The target, acyl carrier protein AcpXL from Brucella suis biovar 1: MSSTFDKVADIIAETSEIDRDTITPESHTIDDLGIDSLDFLDIVFAIDKAFGIKIPLEQWTQEVNEGKVPTEEYFVLKNLCAKIDELVAAKKG

Our starting design, a minibinder of 87 residues: SSEEEERLEELEDALQDTVRQAKRVRRRLEELERERGLPIPTEGIENAAESGYRRLGSPDALRLFPDVERVQRQVEALEREVERLEQ

Predicted complex (target, then binder):
């Protein structure tokens, strides 16, 4: 049984050709892994499909731009995975 | 409706396929830039793809089909230009 982190890390490695061994829960997708905007969009699509959710990227971006949420809450993998778990729980009702 | 949900899934799949094609083209452009020192801009395609993803969550998402087709044609045109430069 794979954890949310394991699933997300596998997606990132497959999509972006990043070594799976370098991906940790503390990794920053941009600063540590160097994921660019097209890779990130591909990863988001893959996450949406794998978890049956729709990541609200416009809302997340707006919250960061308005200073309501630090960027780390969406782009550090352990925090991203926590957000994914929240979205999955909300879809299950 | 389930028919609308199926069409939205088709739209999302089409946009994802377009993003993947754009990534392959961008990778080839990066190789050309490295070998020949000529920058080739991709910003328009990246912006269009991000905008498309954000709009997928709107109530108007099905109106994106022509926009996605336009982005796909832009990516295909860029791919043809890359092929020409590789010659």

The site is mostly helical. The target offers a hydrophobic strip made of Leu38, Leu41, Val44, Phe45 and Leu57, bordered by the acidic residues Asp36, Asp39, Asp42, Asp48 and Glu58. The binder lays two helices across it.

Every structure and binding effect here is a computational prediction, and none has been measured in the laboratory. We build each variant on the best design so far, which we call the reference, and compare the two.

## Variant 1: Ala49Leu

We begin on the binder's second helix, where Ala49 only grazes the target's Leu38 and Leu41. Checked in silico, Ala49Leu looks like a large upgrade.

The leucine also touches those residues only lightly, so its own contacts hardly explain the gain. It may fill space better and help its neighbours settle: binder Ala22 now meets target Leu38, binder Glu46 hydrogen-bonds to target Ser37, and binder Tyr53 rests against target Asp48. We carry Leu49 forward.

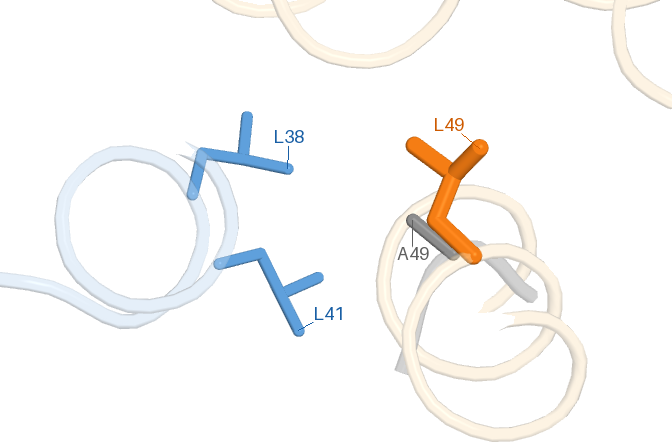
Ala49Leu beside target Leu38 and Leu41, with the old side chain in gray, the new one in orange and target residues in blue. These views use one predicted model apiece and draw its polar contacts as dashes; the description keeps to bonds found in a majority of the models.

## Variant 2: Asp13His/Lys23Leu

On the first helix, binder Asp13 forms a salt bridge with target Lys49. Binder Lys23 pairs with the target's Asp39 and Asp42, lies against Leu38 and hydrogen-bonds to the Thr15 backbone. In the Asp13His/Lys23Leu variant, predicted recognition of the target is far poorer than in the reference.

No reliable binding arrangement emerges. Putting leucine between two carboxylates is a plausible cause, although we cannot separate the edits. Both are dropped.

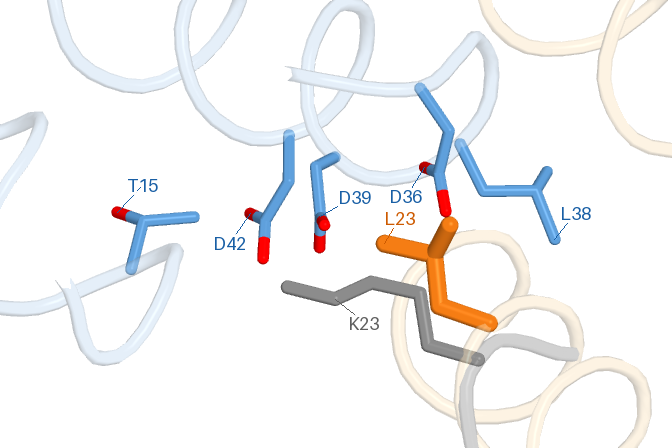
Lys23Leu, overlaid on the reference pose, with target Thr15, Leu38, Asp39 and Asp42.

## Variant 3: Tyr53Trp

Binder Tyr53, on the second helix, nestles among the target's Leu41, Val44, Phe45 and Leu57, with hydrogen bonds to Asp48, Lys54 and the Ile55 backbone. Tyr53Trp is predicted to be strongly detrimental to binding.

Tryptophan keeps the hydrophobic contacts but loses those hydrogen bonds, which suggests that this spot suits tyrosine's shape and hydroxyl. The reference stands.

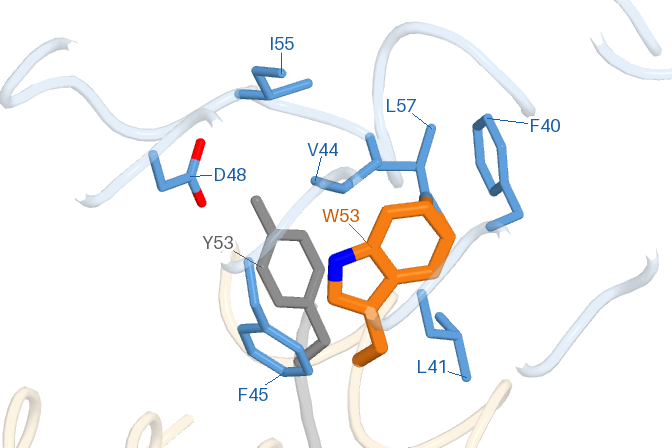
Tyr53Trp among target Leu41, Val44, Phe45, Asp48, Ile55 and Leu57.

## Variant 4: Gln16Arg

Binder Gln16, on the first helix, leans on target Phe45 and hydrogen-bonds to target Lys49. Were the binder to take on Gln16Arg, we would expect essentially no change in binding.

Arginine still touches Phe45 but brings a positive charge near that lysine, while binder Arg54 picks up target Thr61. These effects may offset each other. We keep glutamine.

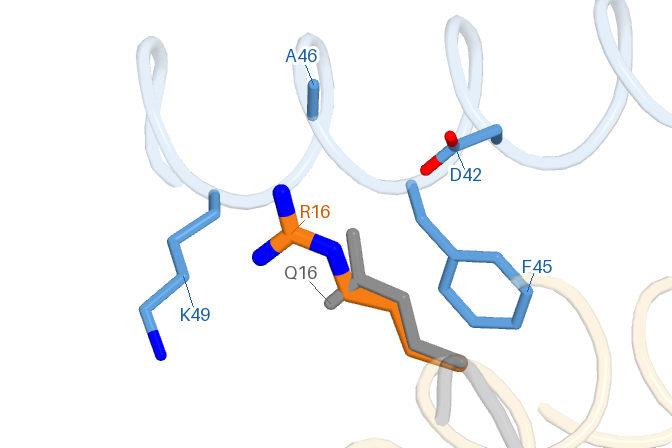
Gln16Arg with target Asp42, Phe45, Ala46 and Lys49.

## Variant 5: Arg26His/Leu49Phe

Binder Arg26, on the first helix, makes a salt bridge to target Asp36 and lies against Leu38, while binder Leu49 brushes target Leu38 and Leu41. In silico, Arg26His/Leu49Phe looks like a severe downgrade.

The variant cannot be placed on the target with confidence. The lost charge could be responsible, or the rigid phenyl ring may not fit. Neither edit is kept.

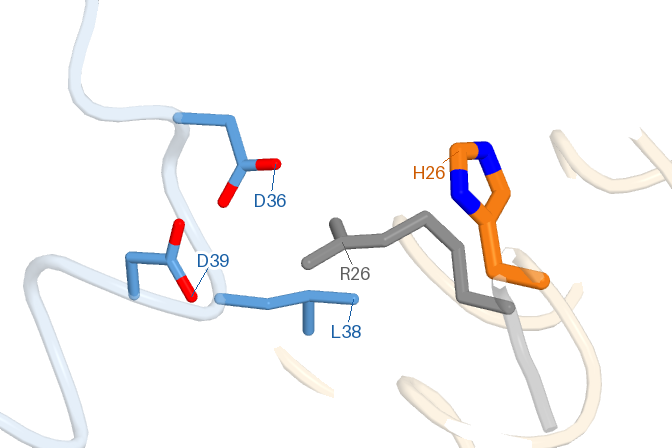
Arg26His near target Asp36, Leu38 and Asp39.

## Variant 6: Arg26Lys/Tyr53Trp

Here we change binder Arg26, the partner of target Asp36, together with binder Tyr53, which spans the hydrophobic strip and bonds to target Asp48. With Arg26Lys/Tyr53Trp, modelled recognition is poorer than in the reference.

Lysine preserves the salt bridge and the contact with target Leu38, whereas tryptophan again lacks tyrosine's hydrogen bonds. Since Tyr53Trp hurts alone, it is the likely cause, though the contacts do not clearly explain why this pair suffers less. We keep the reference.

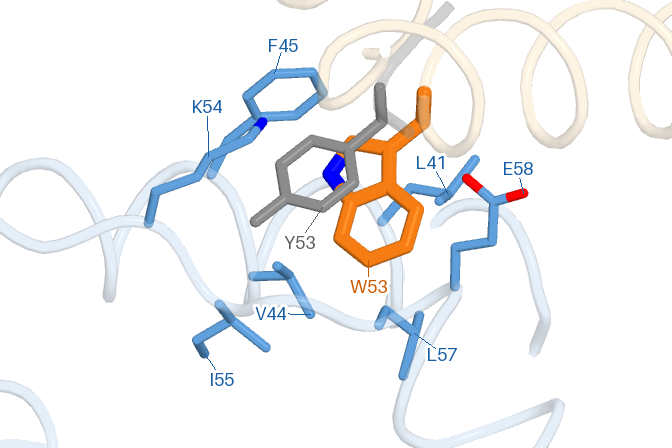
Tyr53Trp with target Leu41, Val44, Phe45, Lys54, Ile55 and Leu57.

## Variant 7: Arg26His

Now histidine alone replaces binder Arg26, with its contacts to target Asp36 and Leu38. Relative to the reference, Arg26His is predicted to be neutral for binding.

Histidine stays against Leu38 and gives up the salt bridge, so that bridge seems dispensable. This points to Leu49Phe, alone or in combination, as the trouble in variant 5. Arginine stays.

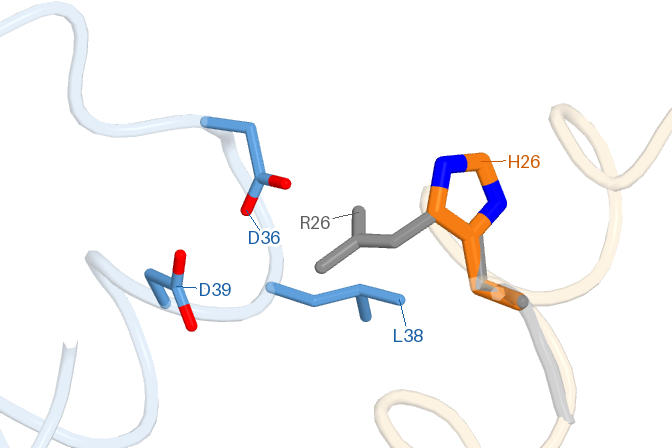
Arg26His beside target Asp36, Leu38 and Asp39.

## Variant 8: Glu12Arg/Glu50Arg

Binder Glu12, on the first helix, just reaches target Phe45, and binder Glu50, on the second, rests on target Leu41. Were the binder to adopt Glu12Arg/Glu50Arg, the computed result would be an improvement in binding.

Arg12 sits more fully against Phe45, while Arg50 only skims target Ser37 and Leu41. Replacing two negative charges with positive ones probably suits this acidic surface, even though binder Asp13 and Gln16 lose their links to target Lys49. We cannot credit either edit alone, and both enter the reference.

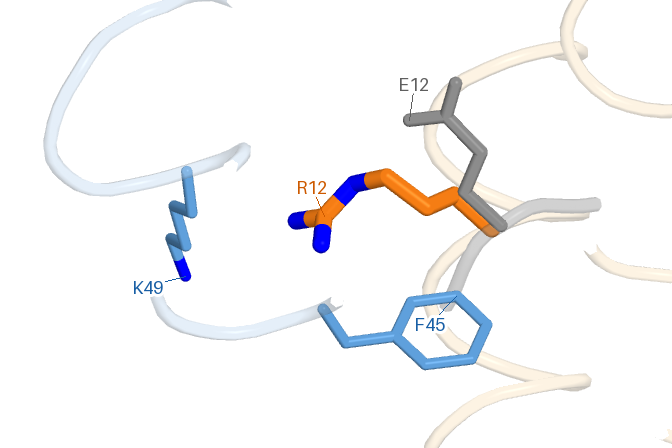
Glu12Arg with target Phe45 and Lys49.

## Variant 9: Leu49Ile

We return to binder Leu49 and its light contact with target Leu38 and Leu41. Checked computationally, Leu49Ile looks like a downgrade.

Isoleucine grazes the same pair, but binder Val19 trades target Leu41 for Phe45. Branching closer to the backbone may disturb the local fit, and it is generally less favorable in a helix. Leucine remains.

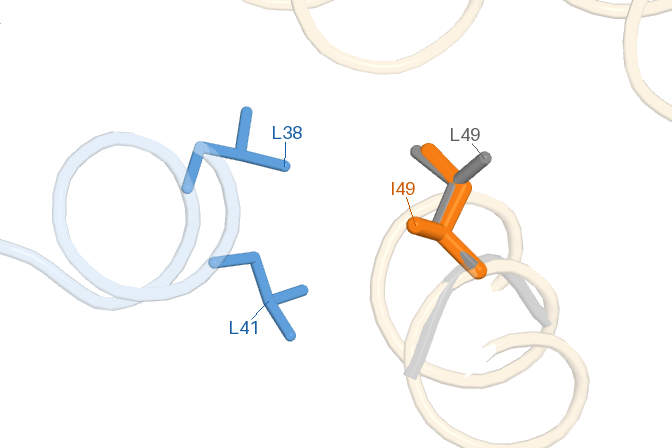
Leu49Ile next to target Leu38 and Leu41.

## Variant 10: Arg12Lys

Binder Arg12 lies against target Phe45. In the Arg12Lys variant, predicted recognition is about equal to that of the reference.

Lysine makes only glancing contact with the ring, so close packing here seems to matter little, and the shared positive charge may be enough. We retain arginine.

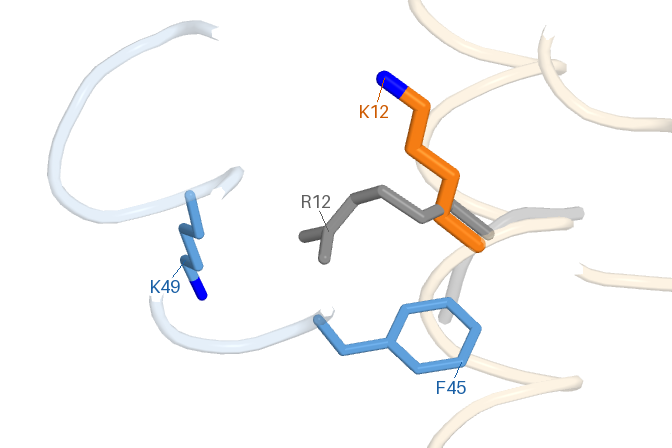
Arg12Lys with target Phe45 and Lys49.

## Variant 11: Arg26Ile/Tyr53Gln

Binder Arg26 touches target Asp36 and Leu38, and binder Tyr53 reaches from target Leu41 across to Leu57. Arg26Ile/Tyr53Gln is expected to be highly detrimental to binding.

We get no dependable pose to inspect. Glutamine can form hydrogen bonds but has no aromatic face, so losing tyrosine is the likelier cause, although isoleucine may contribute. Both edits are set aside.

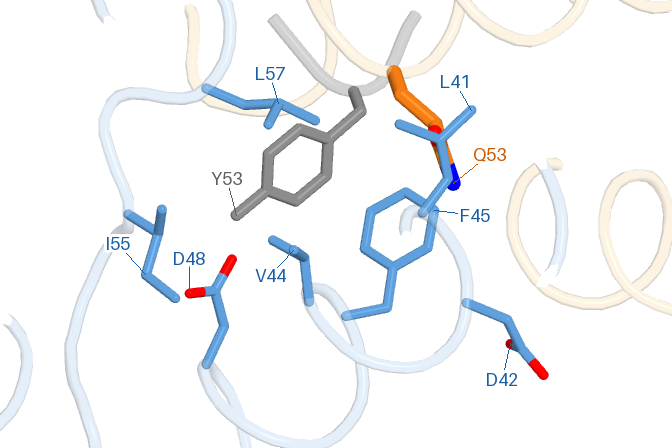
Tyr53Gln among target Leu41, Val44, Phe45, Asp48, Ile55 and Leu57.

## Variant 12: Glu46Trp/Arg50Glu

On the second helix, binder Glu46 hydrogen-bonds to target Ser37 and touches Leu38, while binder Arg50 skims target Ser37 and Leu41. Were the binder to take on Glu46Trp/Arg50Glu, we would predict weaker binding.

Tryptophan keeps Leu38 but loses the bond to Ser37, and the restored glutamate rests on Leu41. Binder Tyr53 also loses its bond to the target's Ile55 backbone. Both the missing bonds and the charge reversal at position 50 could contribute. The reference is unchanged.

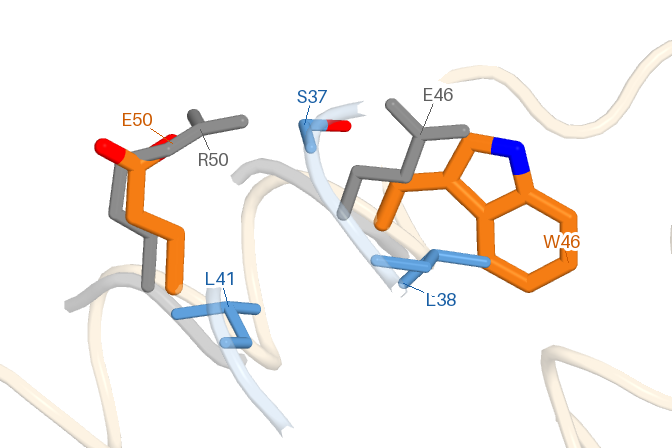
Glu46Trp/Arg50Glu with target Ser37, Leu38 and Leu41.

## Variant 13: Lys23Arg/Tyr53Val

Binder Lys23 bridges target Asp39 and Asp42, and binder Tyr53 both covers the hydrophobic strip and bonds to its edge. In silico, Lys23Arg/Tyr53Val looks like a major downgrade.

The modelled complex is too uncertain to read contacts from. Arginine keeps the charge but changes its geometry, while valine lacks tyrosine's reach and hydroxyl. Either could matter, and we keep neither.

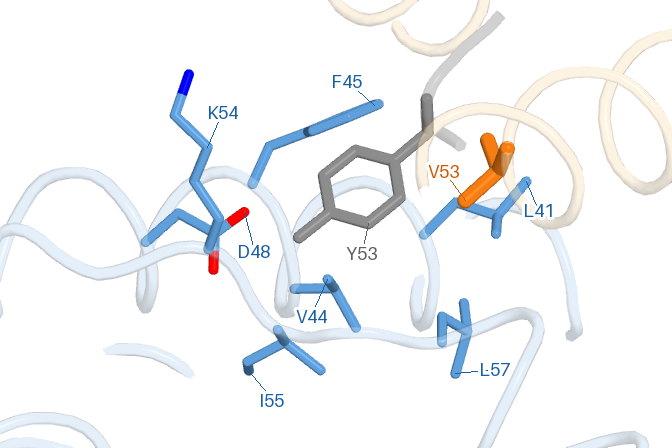
Tyr53Val with target Leu41, Val44, Phe45, Asp48 and Leu57.

## Variant 14: Lys23Arg/Tyr53Ile

Again we edit binder Lys23, between target Asp39 and Asp42, and binder Tyr53, beside target Phe45 and Asp48. In the Lys23Arg/Tyr53Ile variant, computed recognition falls far below that of the reference.

This one also finds no convincing placement. A slightly larger aliphatic group apparently does not rescue the pair, and the effect of Lys23Arg alone remains unknown. The reference holds.

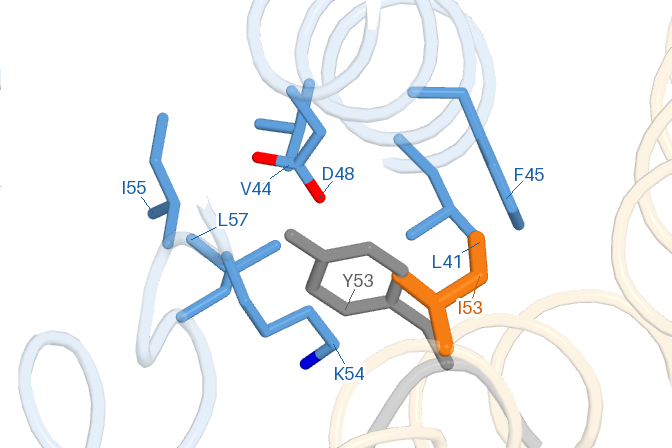
Tyr53Ile, overlaid on the reference pose, with target Leu41, Val44, Phe45, Asp48 and Leu57.

## Variant 15: Gln16Phe

In the current reference, binder Gln16 hydrogen-bonds to target Asp42 and leans on Phe45. Gln16Phe is predicted to be detrimental to binding.

Phenylalanine contacts the target's Asp42, Phe45 and Ala46 but cannot supply the hydrogen bond. Covering a carboxylate with a nonpolar ring probably costs more than the added packing returns. Glutamine stays.

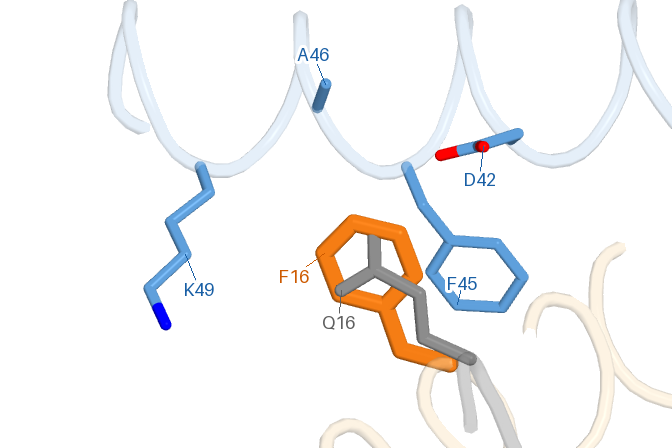
Gln16Phe with target Asp42, Phe45, Ala46 and Lys49.

## Variant 16: Arg26Met/Leu49Trp

Binder Arg26 meets target Asp36 and Leu38, and binder Leu49 brushes target Leu38 and Leu41. Were the binder to carry Arg26Met/Leu49Trp, the expected result would be a large loss of binding.

No trustworthy pose emerges. As in variant 5, an aromatic ring at binder position 49 may crowd the interface, though we have not isolated that edit. Both are discarded.

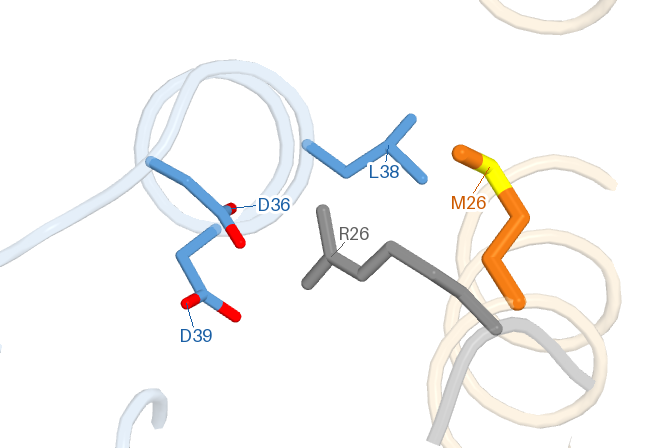
Arg26Met, overlaid on the reference pose, with target Asp36, Leu38 and Asp39.

## Variant 17: Arg26Trp

Here tryptophan replaces binder Arg26, next to target Asp36 and Leu38. Checked in silico, Arg26Trp looks like a wash.

The ring keeps the Leu38 contact, while the salt bridge disappears, as does the bond from binder Glu46 to target Ser37. Neither seems essential, which also makes that bond a weaker explanation for variant 12. We keep arginine.

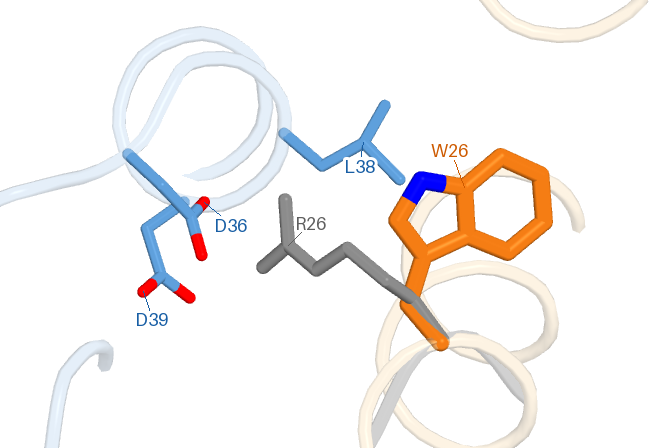
Arg26Trp beside target Asp36, Leu38 and Asp39.

## What this target wants

The best design carries Glu12Arg/Ala49Leu/Glu50Arg and is predicted to bind far better than the starting design.

Its sequence: SSEEEERLEELRDALQDTVRQAKRVRRRLEELERERGLPIPTEGIENALRSGYRRLGSPDALRLFPDVERVQRQVEALEREVERLEQ

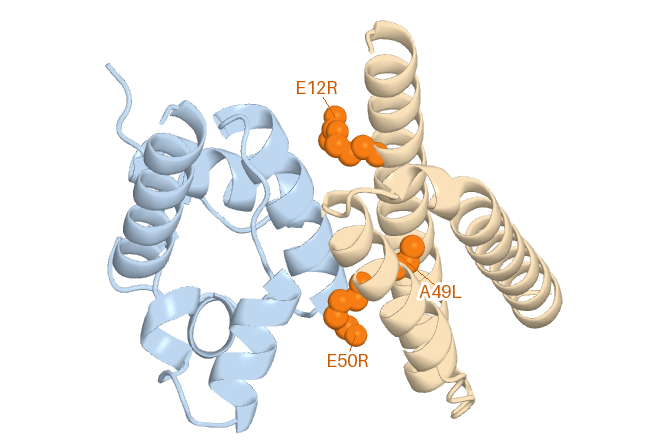
The final complex, with the target in pale blue, the binder in pale orange and the side chains that differ from the start as orange spheres.

The predictions favor a binder that covers the hydrophobic strip and answers the acids around it. On the second helix, that means tyrosine at 53, combining aromatic packing with hydrogen bonds, and leucine at 49, which outperforms both alanine and isoleucine. On the first helix, the favored design has lysine at 23 facing target Asp39 and Asp42, though we only ever change it alongside another residue. Binder Arg20 also pairs with Asp42, and binder Leu15 and Leu56 flank target Phe45.

The predictions also favor a polar side chain at binder position 16, and positive charges over glutamates at 12 and 50 taken together, with lysine serving as well as arginine at 12. Position 26 is permissive, accepting histidine or tryptophan, both of which still reach target Leu38. They argue against replacing binder Tyr53 or putting a nonpolar ring at 16 and, less directly, against aromatic bulk at 49 or removing the charge at 23.